Client: The target is DNA-directed RNA polymerase III subunit RPC3 from Brassica.

Target sequence: MESVVMKRYGKETFRMFRYLSQEDHFVETEKIANASLTEKKDTPQILMKMWKDSYLHMQKLAVTGVYVPFQLWKVDKVIVWRKMLDEMYHASLNLSLRLTHELDSERESLLLPEGKLEGALKKRRKKIDAKTTLLSNARLDLDDAIMLFHDF

Starting minibinder: SEEEDEAAFRISIAIMFAEDFKAKGASEERLRRFLRRNLRLAALILETLPEAERYRRAVEEFAERASRGADPDEVIEELKRLLQ

Backbone model:
Amino acid sequence: MESVVMKRYGKETFRMFRYLSQEDHFVETEKIANASLTEKKDTPQILMKMWKDSYLHMQKLAVTGVYVPFQLWKVDKVIVWRKMLDEMYHASLNLSLRLTHELDSERESLLLPEGKLEGALKKRRKKIDAKTTLLSNARLDLDDAIMLFHDF
Amino acid sequence: SEEEDEAAFRISIAIMFAEDFKAKGASEERLRRFLRRNLRLAALILETLPEAERYRRAVEEFAERASRGADPDEVIEELKRLLQ
Repeated sequence: MESVVMKRYGKETFRMFRYLSQEDHFVETEKIANASLTEKKDTPQILMKMWKDSYLHMQKLAVTGVYVPFQLWKVDKVIVWRKMLDEMYHASLNLSLRLTHELDSERESLLLPEGKLEGALKKRRKKIDAKTTLLSNARLDLDDAIMLFHDF
Repeated sequence: SEEEDEAAFRISIAIMFAEDFKAKGASEERLRRFLRRNLRLAALILETLPEAERYRRAVEEFAERASRGADPDEVIEELKRLLQ
């Protein structure tokens, strides 16, 4: 939860990211501000936050006769892919820890044959079994997702 | 809310990669597999965001539709409408 809270983004950030993800090339700061309907004075700070979090590449373009280089921005799809996989691994780990806690709490009922389980305990056992299967399949799916990205 | 914005951001990333893989020639079957698996995993992440429950329910539904053979282009477009 702490990493999610620390990485929260406002609506302006969301609009800039969507615009940049669709452009598939470097885009200058003022163009991003215009396309995202964000004030020019606020835009560099928002882009720098995404850059510090590794969502964006930044490149400076020096133009003859201009003292300050233009800042160009592009979505770093490789890093975003890695961040997405890391978040999925963390979610899987968190689910695994929650399942271990549930299994420890239900230790006595889990030793009983399923035929002896009644009511709420049987329902909880089936829920735990389903989540365990989902976690196992999710880990296999991550391997396939990595292979899919690599093929392209 | 901030949780809803976080959920929308994560969903937009899934859309970005789905469209990128489609543009690079991924088959409908591979796109369905990508959508099914990644939306199910996104739902697990969104469980930690109770204010984003409507996003969590939607991605679970869309993952199920992909598993039943839904047109991946249709799923992508519905995800985009969810973010409007």

Consultant: All structures and mutation effects here are inferred from computer predictions, not measured.

Client: How would binding shift if the binder took on E3Q/F9L/E47K?

Consultant: It would probably not shift, so the starting design remains the incumbent. On the binder's first helix, position 3 has no steady contact either way, while L9 keeps target F17 and trades Y55 for F14. On the second helix, E47K gives up a salt bridge to target K131, apparently at little net cost.

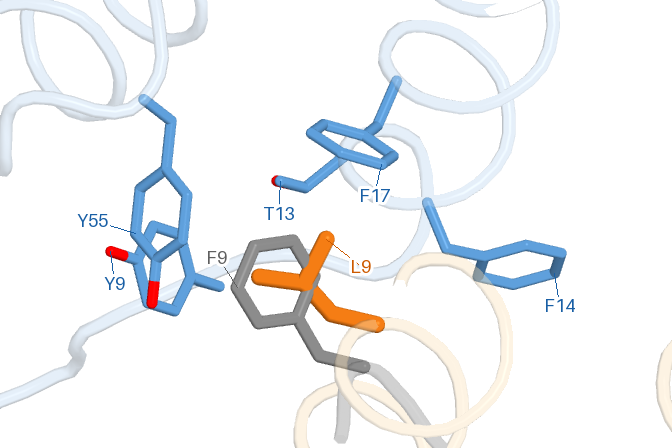
F9L near target F14, F17 and Y55, with the old side chain gray, the new one orange and target residues blue. The close-ups each come from a single predicted structure, whose polar contacts are dashed; the discussion ignores those that don't recur across predictions.

Client: Does E2D/F17H/E47K make this a weaker binder?

Consultant: Yes, it is predicted to be weaker, with no reliable placement on the target. Binder F17, on the first helix, had nestled among target K77, V80, W81, M84 and F149. Polar histidine in that greasy pocket is the likeliest culprit, since E2 had no steady contact and E47K appeared in the previous, neutral variant.

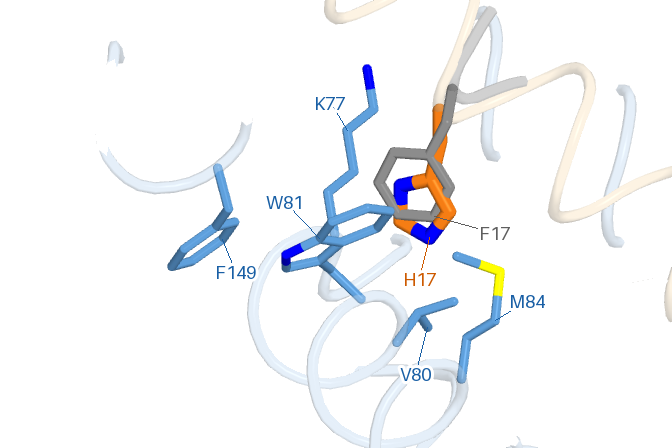
F17H among target K77, V80, W81, M84 and F149.

Client: Does L44F tend to improve or spoil binding?

Consultant: Neither, in the predictions. On the second helix, phenylalanine meets target L95 and L134 just as leucine did, so either hydrophobic side chain seems to serve. Binder R33 gains a salt bridge to target D144 without evident benefit.

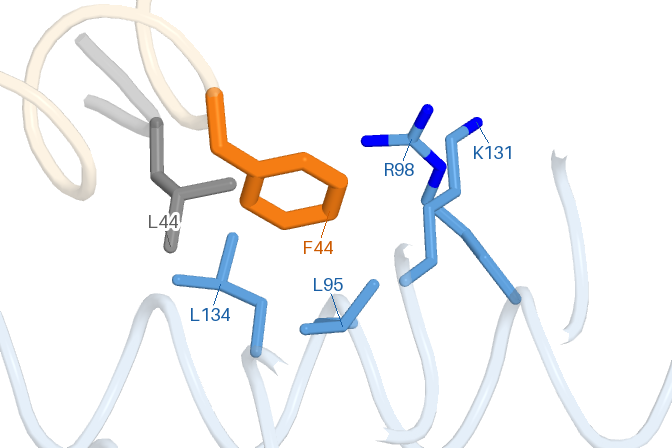
L44F beside target L95 and L134.

Client: Does L41G give the target a stronger partner than the incumbent?

Consultant: Yes, a far stronger predicted partner, and it becomes the incumbent. Leucine on the second helix lay against target M88, A138 and L142, whereas glycine only grazes M88. Meanwhile binder F34, R37 and R40 gain contacts with target F152, L148 and N137, respectively. I infer that removing bulk lets the helix settle better, despite glycine's usual cost to helix stability.

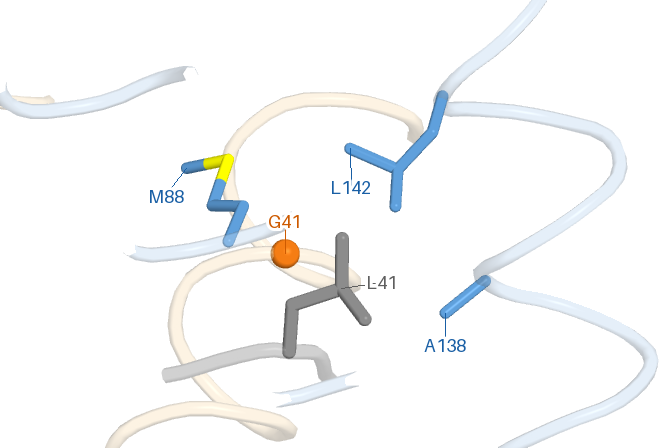
L41G facing target M88, A138 and L142.

Client: What would F9L/M16Q/L83D do to binding?

Consultant: It would likely weaken greatly, leaving no dependable pose. Binder F9 had touched target M6, F14, F17 and Y55, and binder M16 lay against target F17, S21, V75 and K77. L83, on the fourth helix, only skimmed target F14 and R18. Since F9L was tolerated earlier, I suspect the two polar replacements, though I cannot separate them.

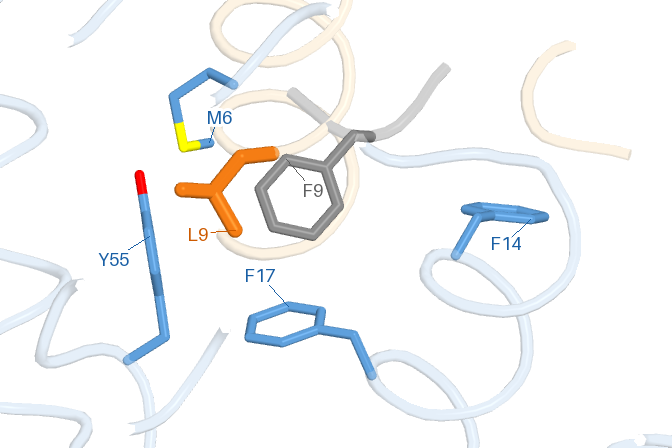
F9L overlaid on the earlier pose, near target M6, F14, F17 and Y55.

Client: Is the binder weaker with I13D/R36K?

Consultant: Yes, much weaker by prediction, and its placement becomes uncertain. Binder I13 rested on target F17 and V80, where aspartate would bury a charge against nonpolar surface. That seems more damaging than R36K, which keeps the positive charge that paired with target D141.

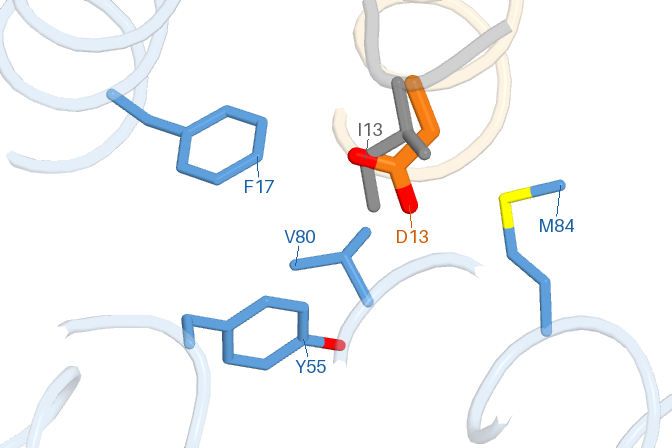
I13D near target F17, Y55, V80 and M84.

Client: Does I15D/F17M help or harm binding?

Consultant: It is expected to harm it badly, with no credible pose remaining. Methionine is hydrophobic but may not fill the pocket around target W81 as the ring did. Binder I15 had no steady target contact, yet aspartate there could destabilize the first helix, so either mutation may be responsible.

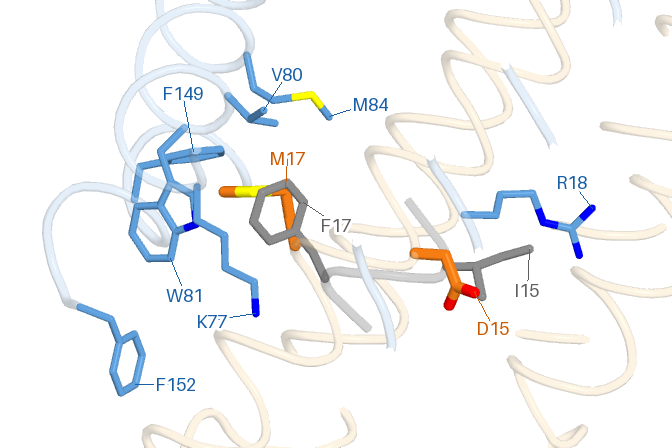
F17M and I15D with target R18, K77, V80, W81, M84 and F152.

Client: Would D5S/K24R make a stronger partner?

Consultant: No, an equivalent one in the predictions. Both positions lie on the first helix and make only glancing contacts. Serine still brushes target Y9 and K11, and arginine still brushes F152, so these polar exchanges seem to change little.

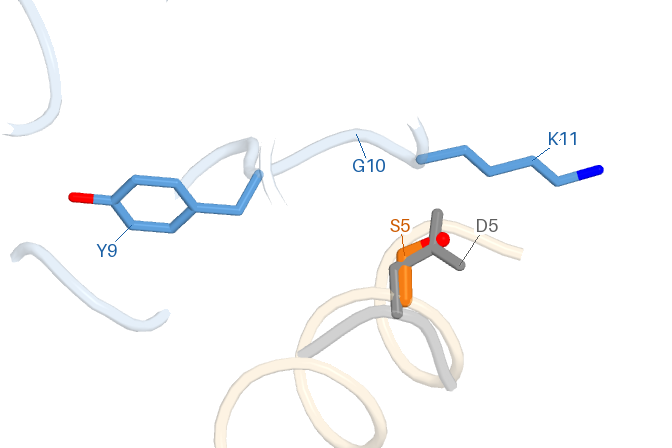
D5S beside target Y9, G10 and K11.

Client: How would binding respond to A43E/L83P?

Consultant: It would likely weaken. Binder position 43 loses its light touch on target L134, while P83 settles against target K11 and F14. The pose shifts, breaking the salt bridge from binder D20 to target K77 and separating binder F34 from target W81. Those losses may outweigh the new contacts.

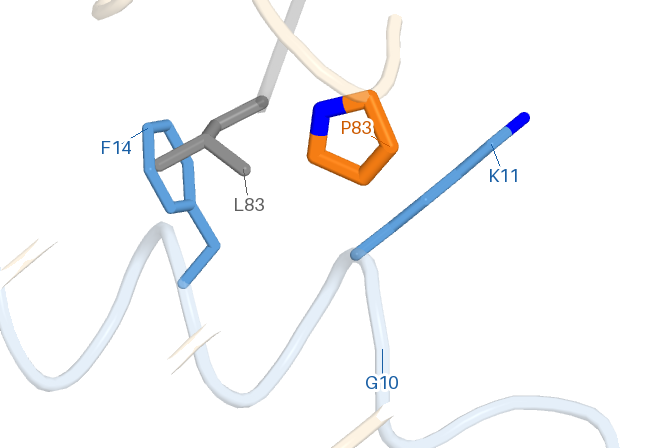
L83P near target G10, K11 and F14, with the old binder overlaid on the new pose.

Client: Does E6Q/L83T weaken the binder?

Consultant: Not weaker, just equivalent, as modelled. Binder Q6 keeps its contact with target M6 and adds a hydrogen bond to that residue's backbone, and binder T83 forms one with target R18. Such peripheral bonds may gain little because water competes for the same groups.

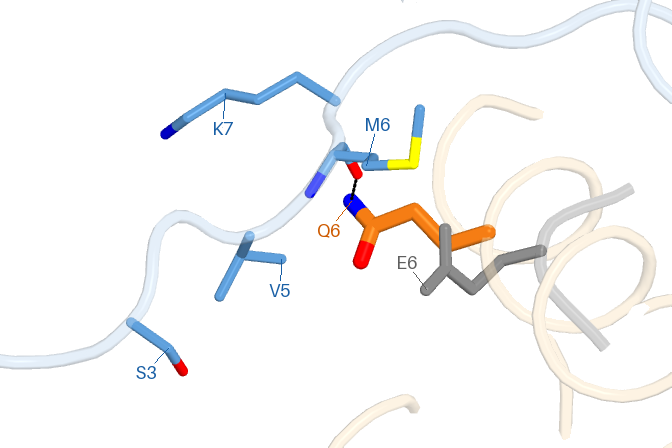
E6Q near target S3, M6 and K7.

Client: Does M16F/G41L/L44R improve or spoil things?

Consultant: It is predicted to spoil binding severely, with no trustworthy pose. Restoring binder L41 undoes the earlier gain, and a rigid ring at 16 may fit poorly by target S21 and V75. Arginine also brings charge where binder L44 met target S92, L134, L135 and A138. All three could contribute.

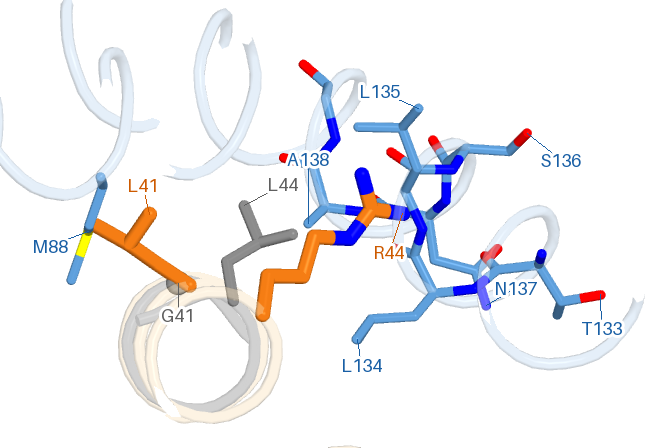
L44R and G41L overlaid on the earlier pose, near target M88, L134, L135 and A138.

Client: Does the target get a stronger partner from D5S/F17E?

Consultant: No, a far weaker predicted one, without a convincing pose. D5S appeared in a neutral variant, which points to F17E. Although target K77 is nearby, glutamate would probably sit poorly against V80, W81 and M84.

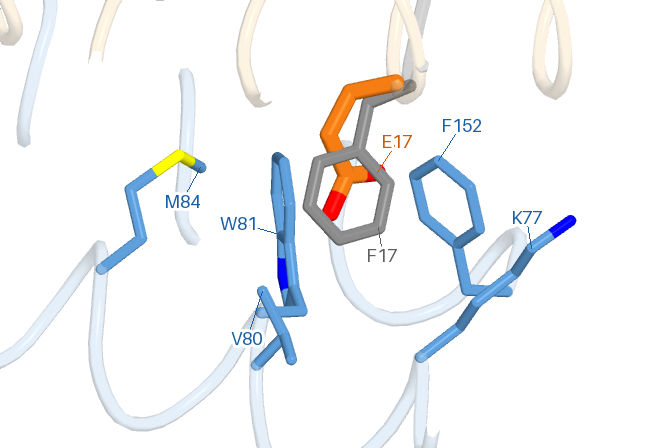
F17E overlaid on the earlier pose, among target K77, V80, W81, M84 and F152.

Client: How would binding shift with E6R/L83Y?

Consultant: It would probably weaken. Binder position 6 loses its contact with target M6, though Y83 now leans on target R18. The second helix also loses contacts with target S92, N137 and F152 while gaining L95. The contacts don't reveal which mutation is responsible.

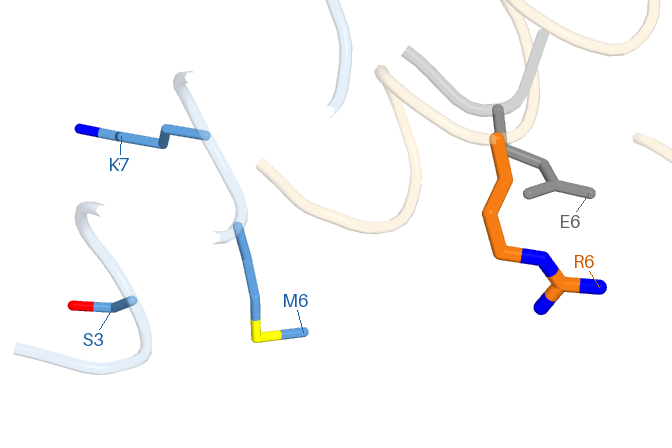
E6R near target S3, M6 and K7.

Client: Is F17R/L44M a weaker binder?

Consultant: Yes, far weaker in the predictions, with no settled placement. Methionine keeps binder position 44 hydrophobic, but arginine at 17 brings charge into the nonpolar pocket, next to target K77, which is also positive. I suspect the arginine, though neither mutation is isolated.

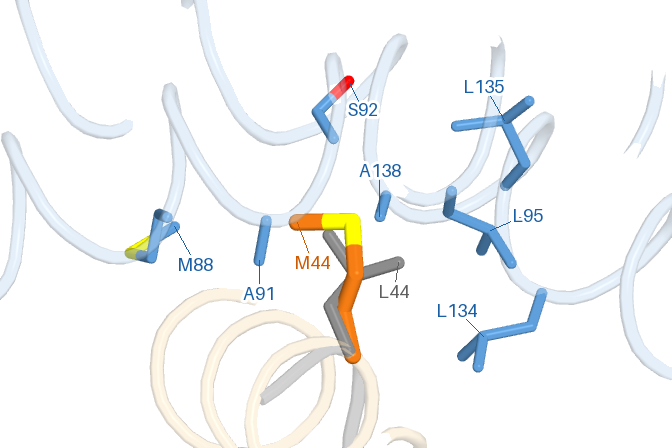
L44M near target S92, L95, L134, L135 and A138.

Client: Does G41W/A43S/K80Q tend to help or hurt?

Consultant: It is expected to hurt greatly. Tryptophan reaches target M88 and A138, but binder R37, R40 and L44 lose contacts with target L148, N137 and S92, respectively. Binder S43 slips off target L134, while Q80 moves closer to target R18. As with leucine, bulk at 41 plausibly props the second helix away.

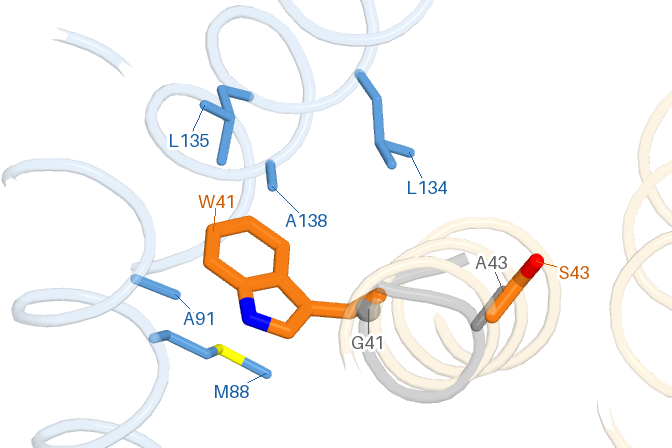
G41W and A43S near target M88, L134 and A138, with the old binder overlaid on the new pose.

Client: Does S12V/R37A offer a stronger partner than the incumbent?

Consultant: Yes, a stronger one by prediction, and it takes over as incumbent. Binder S12 lay against target R18, whereas valine meets target F14 and F17, a sensible hydrophobic match. Binder A37 gives up the salt bridge to target D144 and tucks against D141 and L142. The pose shifts, and either mutation could account for the gain.

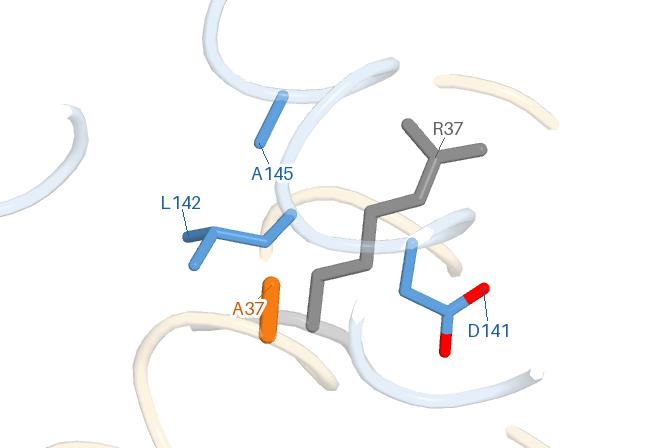
R37A near target D141, L142 and A145, with the old binder overlaid on the new pose.

Client: What would F21A do to binding?

Consultant: It would likely weaken. Binder F21, on the first helix, covered target L148, F149 and F152, while alanine holds none of them, and the pose shifts. As a lone mutation, it is good evidence that this hydrophobic patch favors a large side chain.

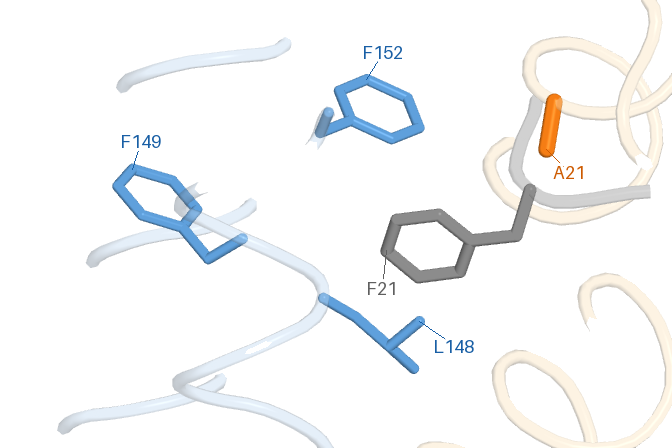
F21A facing target L148, F149 and F152.

Client: Does D5L/E19R/N38L make a weaker binder?

Consultant: Not weaker; it is predicted to be stronger and becomes the incumbent. As the pose shifts, binder position 5 moves from target R8 and Y9 to M6, G10, K11 and F14. Position 19, previously without steady contact, hydrogen-bonds to the backbone of target S21. Position 38, which only grazed target M84 and M88, now rests on W81. Added hydrophobic contact is a plausible reason, but no mutation earns individual credit.

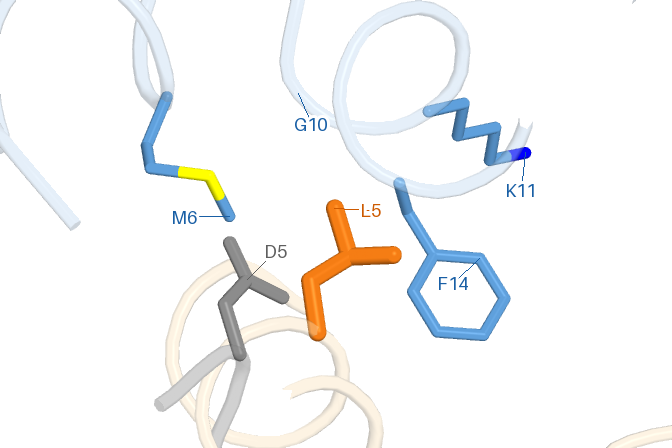
D5L near target M6, G10, K11 and F14, with the old binder overlaid on the new pose.

Client: Which design is best overall?

Consultant: That last variant, carrying D5L/S12V/E19R/R37A/N38L/L41G. It is predicted to bind far better than the starting design, with a confidently modelled interface.

Final sequence: SEEELEAAFRIVIAIMFARDFKAKGASEERLRRFLRALLRGAALILETLPEAERYRRAVEEFAERASRGADPDEVIEELKRLLQ

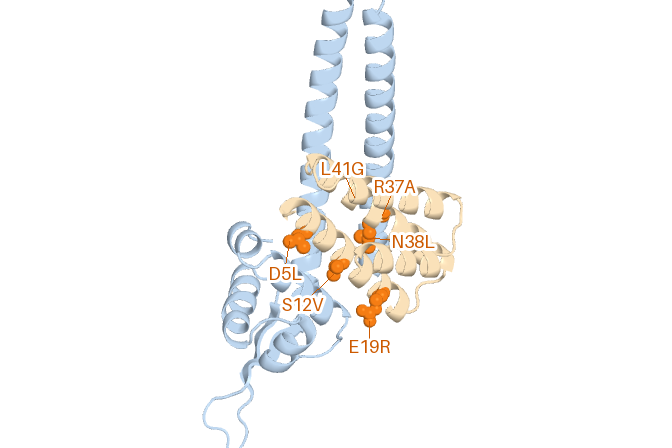
The final complex, with the target pale blue, the binder pale orange and side chains that differ from the start as orange spheres.

Client: What does this target want from a binder?

Consultant: The predictions favor two helices with largely hydrophobic contact faces. On the binder's first, L5, F9, V12, I13 and M16 cover the surface around target F14, F17 and V80. Binder F17 fills the pocket by target W81 and M84, and F21 covers target L148, F149 and F152.

On the second, they favor hydrophobic F34, L38 and L44, with glycine at 41 opposite target M88 and possibly a small residue at 37. Salt bridges border the interface, including binder R10 to target E87, D20 to K77 and R40 to D141, though designs can lose a bridge and still improve.

They disfavor bulk at binder position 41 and alanine at 21. Replacing F17, or putting charge at 13 or 44, also looks risky, although those mutations were only seen alongside others.